# Mutating a minibinder against a Salmonella methyl-accepting chemotaxis protein

The target was a methyl-accepting chemotaxis protein from Salmonella enterica I.

Target sequence: MIAINSAIEAARVGDAGRGFSVISKEVKNLSEDVKHSSKSVSTLTSVIKDNTARVSEVLDNQQPVIDNITTNINQIVESIGIVIDKSLSMKSVMQYISTVQFLNIVKVDHVIWKMEVYKLLLNKDINSKITMHDQCRLGKWYYGFEGQQFSNYYSFRSLEAPHKEVHTAGHSALNYFAAGDMNAMSQELDRMERSSNEVVNQLEMLAVDLLKETTL

Starting binder: MTLMEKALAEYQEAMNKLLSQVSDAEKKSKDLGTKDSLELAANLKELRKFLKKIKKDNTALAEFYIKPEN

The two are predicted to dock like this:
């Protein structure tokens, strides 16, 4: 909890557009170190294969030993391929975990956002503003590069309408309150809550869809 | 077992097998003792050093996702 919250908290303390990016940067930096080393291993493996071929040609009288070494080198090449595949699987799992953590954070964000709507109503505050759907952390992610990589998922595409509706219903409720129309305000609060539940449903469906694409 | 724990276990198994294969080939190449086979052994030693570092770094990265700070 504290280590995960500290990484998330450090991201939240950074500039507004960089909170999620700080956590992703730490994972990205470590993942790129692994990628660089894996490329070096692939290059060295090719050199070893060439040297093994030369040894076989020069030392015919030692053929059984050379054949054994050659077989071992070919097995090493195959085993390197398997290690690369397992490394890519681990990277996929790390990306899944980071995305799901972000989806959970934005569920909390929208609870807080709704609480602000109710606080304004309780205090009879008709002048304060609340954020639009494209300015919250979910909205910035959704329309930005990091979110758009998921645009192939139905649950991702299905998120936009109810997310916008949460924000528009909340704004409408405040506007009707200011106009003195309590029945219309109440109807918009109900719409806000139903749309909020649909946002949670689609975020949960997206997490399930992402798990299905995360293979071992 | 969590998803990351399973992925790490499979990675470690594959890497341990690979390291064993490299060490065996290094020993056999040194024992053969020709100029070319000694050069091959030196390359295998270098590969083993890279693989040990990669294993250490990947294990640490995966454990970051498994063992949150207490």
């Amino acid at each position: 909890m504290i280590a995960i919250n500290s990484a998330i908290e450090a991201a939240r303390v950074g500039d507004a557009g960089r909170g999620f990016s700080v956590i992703s940067k730490e994972v990205k930096n470590l993942s790129e170190d692994v990628k660089h080393s894996s490329k070096s291993v692939s290059t060295l493996t090719s050199v070893i294969k060439d040297n093994t071929a030369r040894v076989s040609e020069v030392l015919d009288n030692q053929q059984p030993v050379i054949d054994n070494i050659t077989t071992n080198i070919n097995q090493i090449v195959e085993s390197i391929g398997i290690v690369i595949d397992k490394s890519l699987s681990m990277k996929s799992v790390m990306q899944y975990i980071s995305t799901v953590q972000f989806l959970n954070i934005v569920k909390v964000d929208h609870v807080i956002w709704k609480m602000e709507v109710y606080k304004l109503l309780l205090n009879k505050d008709i002048n304060s503003k609340i954020t639009m759907h494209d300015q919250c952390r979910l909205g910035k992610w959704y329309y930005g590069f990091e979110g758009q990589q998921f645009s192939n998922y139905y649950s991702f595409r299905s998120l936009e309408a109810p997310h916008k509706e949460v924000h528009t219903a909340g704004h409408s409720a405040l506007n009707y309150f200011a106009a003195g129309d309590m029945n219309a305000m109440s109807q918009e609060l109900d719409r806000m809550e139903r749309s909020s539940n649909e946002v949670v449903n689609q975020l949960e469906m997206l997490a399930v869809d992402l798990l299905k694409e995360t293979t071992l | 077992m969590t998803l990351m724990e399973k992925a790490l276990a499979e990675y470690q198994e594959a890497m341990n097998k690979l390291l064993s294969q490299v060490s065996d080939a290094e020993k056999k190449s040194k024992d053969l003792g020709t100029k070319d086979s000694l050069e091959l052994a030196a390359n295998l030693k270098e590969l083993r050093k890279f693989l040990k570092k990669i294993k250490k770094d990947n294990t640490a990265l995966a454990e970051f996702y498994i063992k949150p700070e207490n």

Every structure and every effect on binding below was predicted by computer, not measured.

## Y11→L and L18→T

This pair was worth a look because it sharply impaired predicted binding. In the binder's first helix, Y11 had rested on target V83, K86, S87 and M90, and L18 on target I76, S79, I80 and V83. The mutant could not be placed reliably, perhaps because the smaller side chains left this largely nonpolar stretch underfilled.

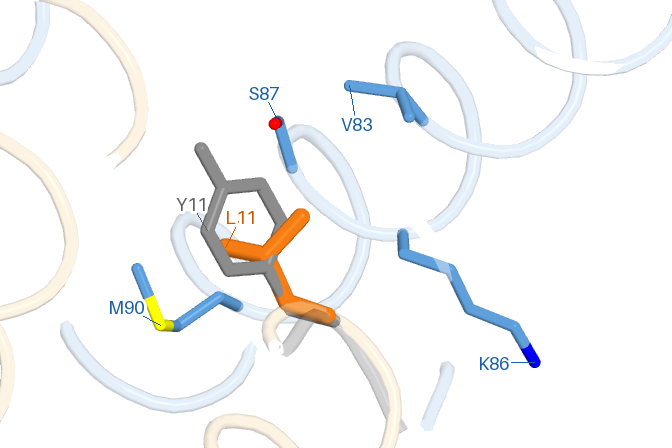
Y11→L near target V83, K86, S87 and M90, with the old side chain gray, the new orange and target residues blue. Throughout, dashed lines are the polar contacts of just the one model drawn; the description keeps to bonds found in a majority of the models.

## L3→Y, E10→R and L61→F

These mutations seemed highly unfavorable to modelled binding. Binder R10 lost the salt bridge that glutamate had made with target K86, Y3 lost target L216, and F61 lost target L30. Either the charge reversal or the bulky rings could have been responsible.

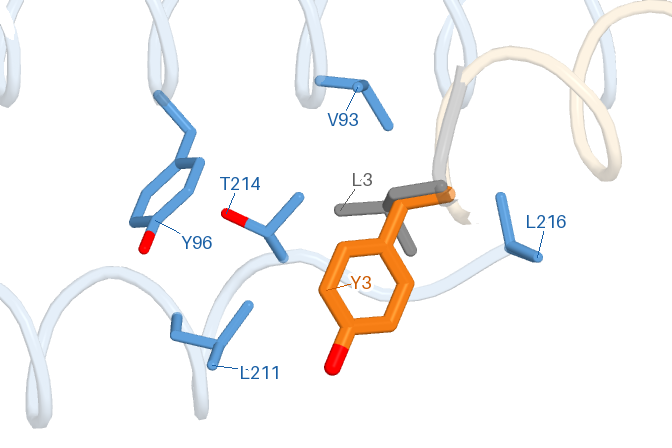
L3→Y beside target V93, Y96, L211 and L216.

## E10→D and L61→K

With these two mutations, the binder was expected to bind more tightly than the start, and both were carried forward. Binder D10 still touched target K86, without the salt bridge. Binder K61 gave up target M94 but kept L30 and paired with D33. Lysine plausibly suited this spot by offering a hydrocarbon stem to the leucine and a positive tip to the aspartate.

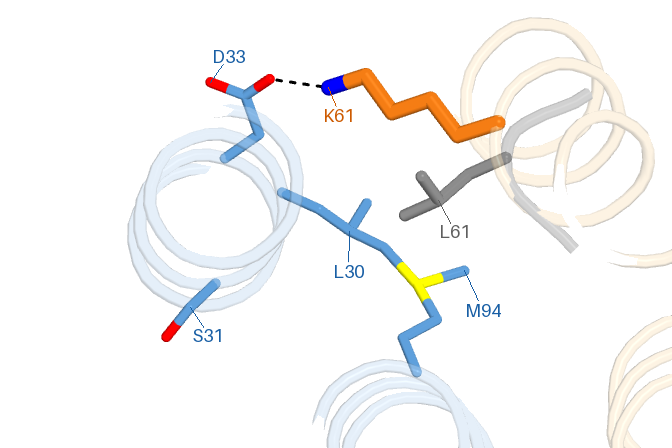
L61→K with target L30, D33 and M94.

## L8→D, A14→V, L32→A and I54→L

For this mutant, predicted affinity was similar to that of the best design so far, which stayed in place. Binder V14 reached target I82 and K86 as well as V83. Meanwhile, D8 only grazed target M90, A32 drew back from target Q62, V65 and I69, and L54 lost target S37. Gains and losses may have cancelled.

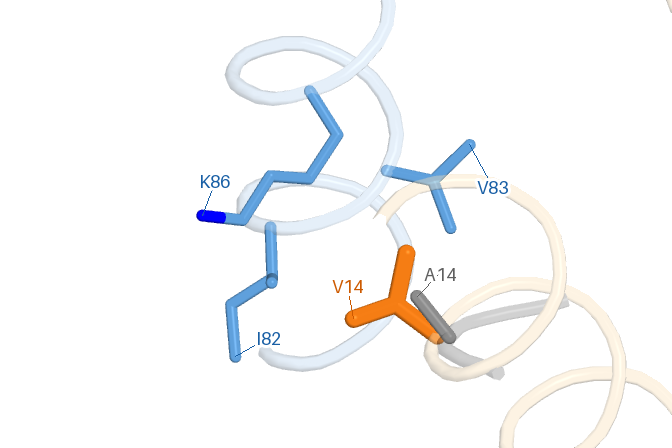
A14→V beside target I82, V83 and K86.

## M4→F, L8→W, A14→L and L32→M

After these mutations, computed affinity was far lower. Binder M4 had nestled against target V93, M94 and I97, L8 against target M90, A14 against target V83, and L32 against target Q62, V65 and I69. Enlarging the first three may have crowded the interface, but there was no dependable complex to inspect.

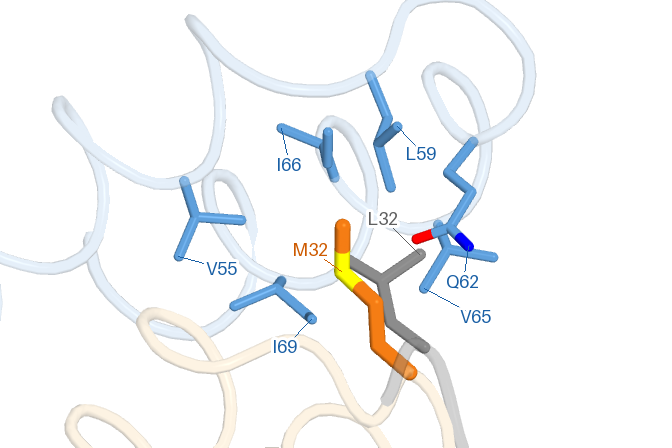
L32→M near target Q62, V65 and I69.

## D10→E and K61→A

This pair deserved attention because it weakened predicted binding. Binder E10 recovered its salt bridge with target K86, while A61 lost target L30 and D33. That suggested the lysine's contacts were worth more than the bridge at position 10.

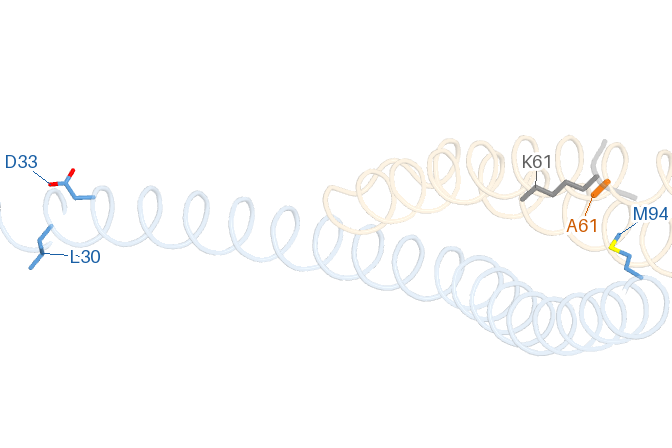
K61→A with target L30, D33 and M94.

## K6→L and L40→Q

Placed in the best design so far, these mutations appeared inconsequential for modelled binding and were not kept. Binder L6 merely brushed target L216, and Q40 traded target I48 for a faint touch of I73. Neither original contact looked essential.

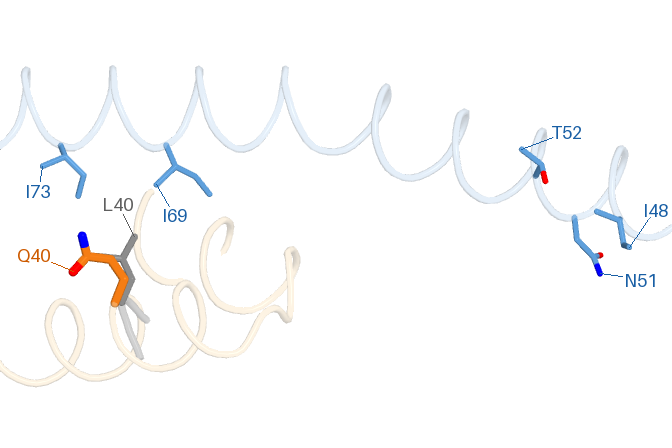
L40→Q near target I48, N51 and I73.

## M4→H, Y11→Q, D36→V and L40→W

The binder carrying these four was expected to bind far more weakly than the best design so far. No trustworthy arrangement emerged. Binder M4 and Y11 had covered nonpolar surface at target M90, V93, M94 and I97, which polar replacements probably suited poorly. The mutations at D36 and L40, formerly against target V55 and I48, may also have hurt.

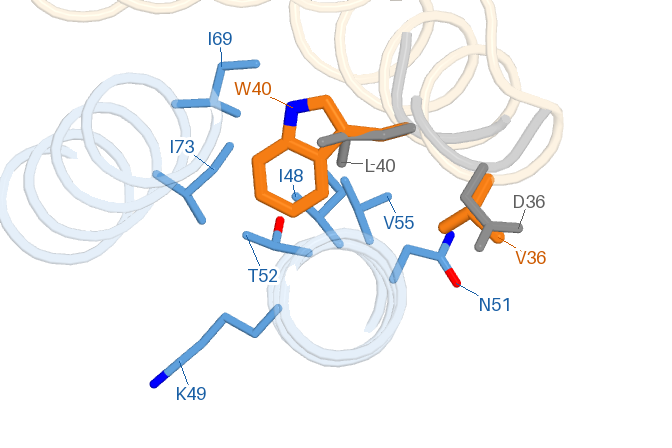
L40→W and D36→V, laid onto the earlier design's pose, near target I48, N51 and V55.

## M4→R, L8→A and K61→R

For this mutant, predicted affinity fell far below that of the best design so far. Binder R4 lost target V93, and A8 scarcely reached target M90. Binder R61 held neither target L30 nor D33, so positive charge alone did not preserve the lysine's contacts here.

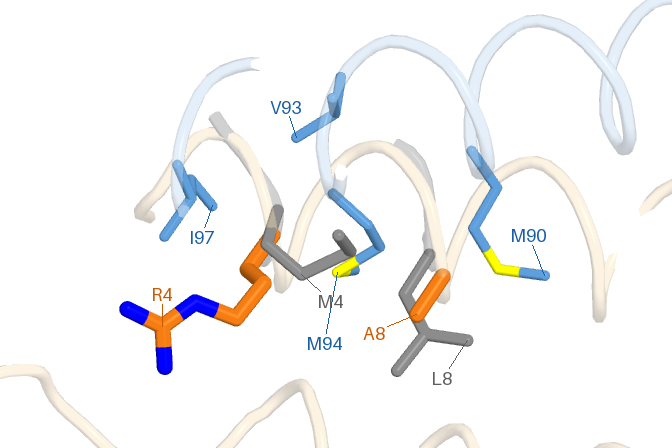
M4→R and L8→A with target M90, V93, M94 and I97.

## A14→Y, L18→K, L47→V and A62→F

After these mutations, computed affinity was much lower, and the binder's placement was uncertain. Binder K18 put a charge where leucine had met target I76, I80 and V83, a likely penalty. Large rings at 14 and 62 could have contributed, as could shortening binder L47, which had touched target L44.

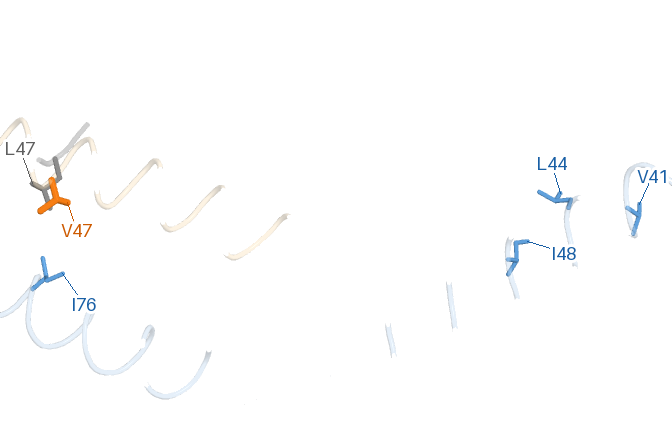
L47→V near target V41, L44, I48 and I76.

## E46→A, K49→I and F50→E

This trio merited a look because it improved predicted binding, and all three were kept. The contacts did not readily explain why. Binder A46 only skimmed target L44, I49 had no lasting partner, and E50 gave up the phenylalanine's packing against target S40 and V41. Elsewhere, binder E39 and L40 picked up target N51, hinting at a small shift of the second helix.

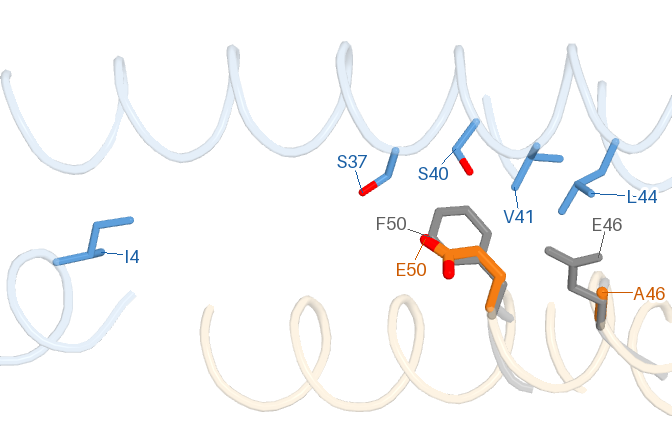
F50→E and E46→A beside target S40, V41 and L44.

## D24→T, D57→E, A62→G and P68→L

Added to the best design so far, these mutations seemed favorable to modelled binding and were carried forward. Binder D57 had sat close to target D33, and E57 no longer did, possibly easing repulsion. Binder L68 gained a backbone hydrogen bond to target Q101, perhaps because removing proline freed the backbone, and neighboring E69 reached target I97. Binder T24 and G62 made only marginal contact. No single mutation could be credited.

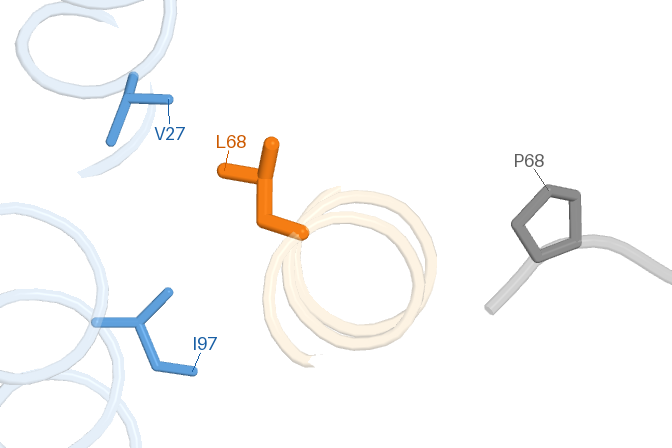
P68→L near target V27 and I97, with the old binder laid onto the new pose.

## M4→Q, A46→E and K61→I

With these three, the binder was predicted to hold the target far less tightly. Binder Q4 lost target M90 and M94. Binder I61 touched target L30 and M94 but could not pair with D33. Closer contact between binder E46 and target L44 evidently did not compensate.

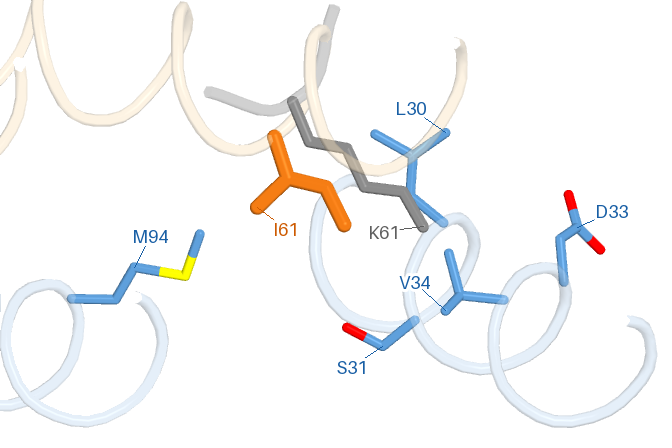
K61→I among target L30, D33 and M94.

## M4→V, K61→I and Y65→L

This mutant's computed affinity was far lower than that of the best design so far. Binder V4 lost target M90 and M94, and I61 again lacked the salt bridge. Binder Y65 had spanned target V27, M94 and I97 and hydrogen bonded to the V27 backbone, whereas L65 kept only M94. Being hydrophobic was apparently not enough.

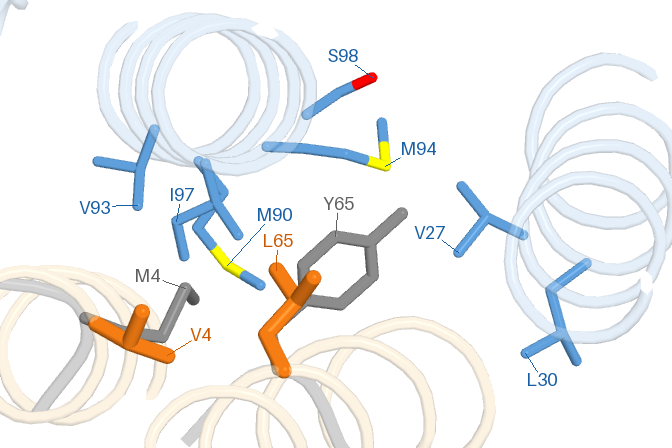
Y65→L and M4→V with target V27, M90, V93, M94 and I97.

## L3→Q, Y11→P and Y65→L

After these mutations, predicted affinity dropped steeply, with no convincing bound arrangement. Both interface tyrosines were gone, along with binder L3, which had lain against target V93, Y96 and L216. Proline may also have disrupted the first helix.

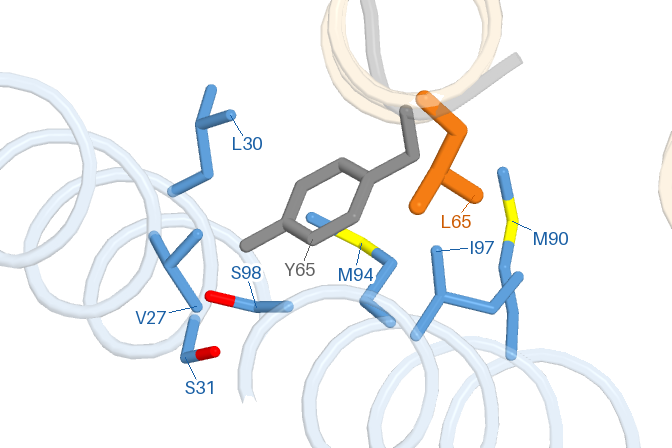
Y65→L near target V27, M94 and I97.

## Q21→T, V22→F and E69→F

This set was of interest because it impaired modelled binding. Both phenylalanines added contacts, F22 with target I48 and F69 with target Q101. However, binder T21 lost target Q75 and the hydrogen bond to target S79, and binder L68 lost its bond to target Q101. The extra packing may not have repaid those polar losses.

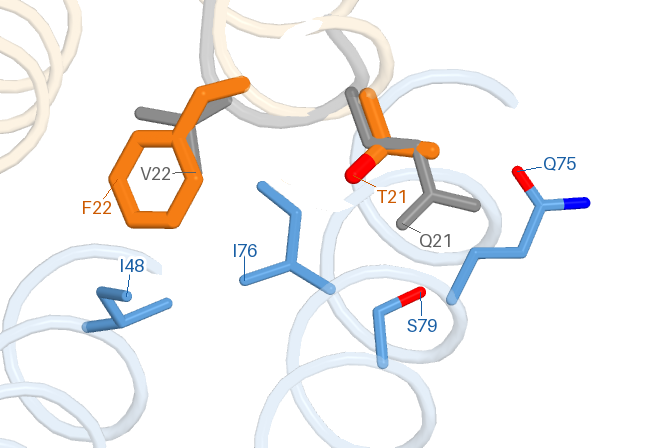
Q21→T and V22→F beside target I48, Q75, I76 and S79.

## A7→Y, I54→T and L68→A

In the best design so far, these mutations seemed neutral for predicted binding and were not adopted. Binder Y7 exchanged target M90 for S89 and V93, and T54 let go of target S37. Binder A68 retained the backbone bond to target Q101, so that bond did not require leucine.

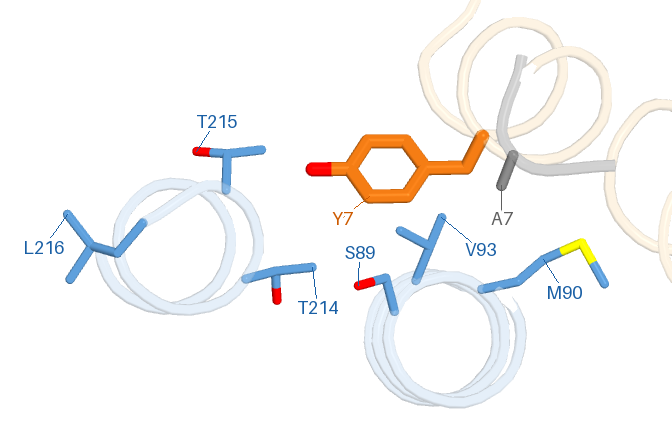
A7→Y near target S89, M90 and V93.

## The best design and what the predictions favored

The best design combined E10→D, D24→T, E46→A, K49→I, F50→E, D57→E, L61→K, A62→G and P68→L, and was predicted to bind far better than the start.

Its sequence: MTLMEKALADYQEAMNKLLSQVSTAEKKSKDLGTKDSLELAANLKALRIELKKIKKENTAKGEFYIKLEN

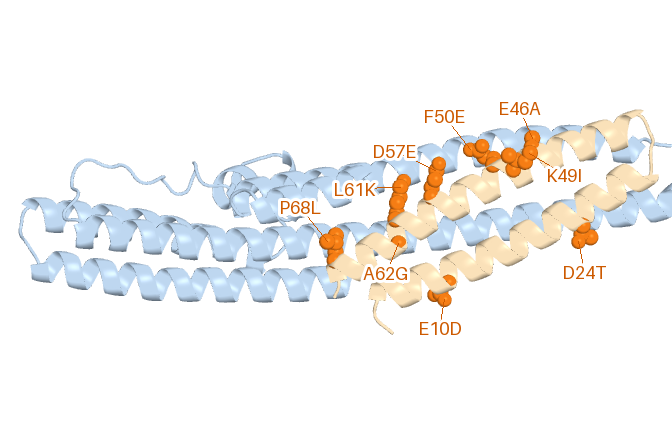
The whole final complex, with the target pale blue, the binder pale orange and side chains that differ from the start as orange spheres.

Because mutations came in groups, the preferences at single positions remained inferences. On the binder's first helix, the predictions favored M4, Y11 and L18 covering the target's nonpolar strip from I76 to I97, with Q21 hydrogen bonding to target S79. On the second, they favored lysine at 61 against target L30 and D33, tyrosine at 65 against target V27, M94 and I97, and a backbone at 68 free to reach target Q101. Binder positions 6, 7 and 54 looked more tolerant.

The predictions argued against shrinking the hydrophobic anchors or making them polar, adding several bulky residues at once, replacing binder K61, and trading hydrogen bonds for extra packing.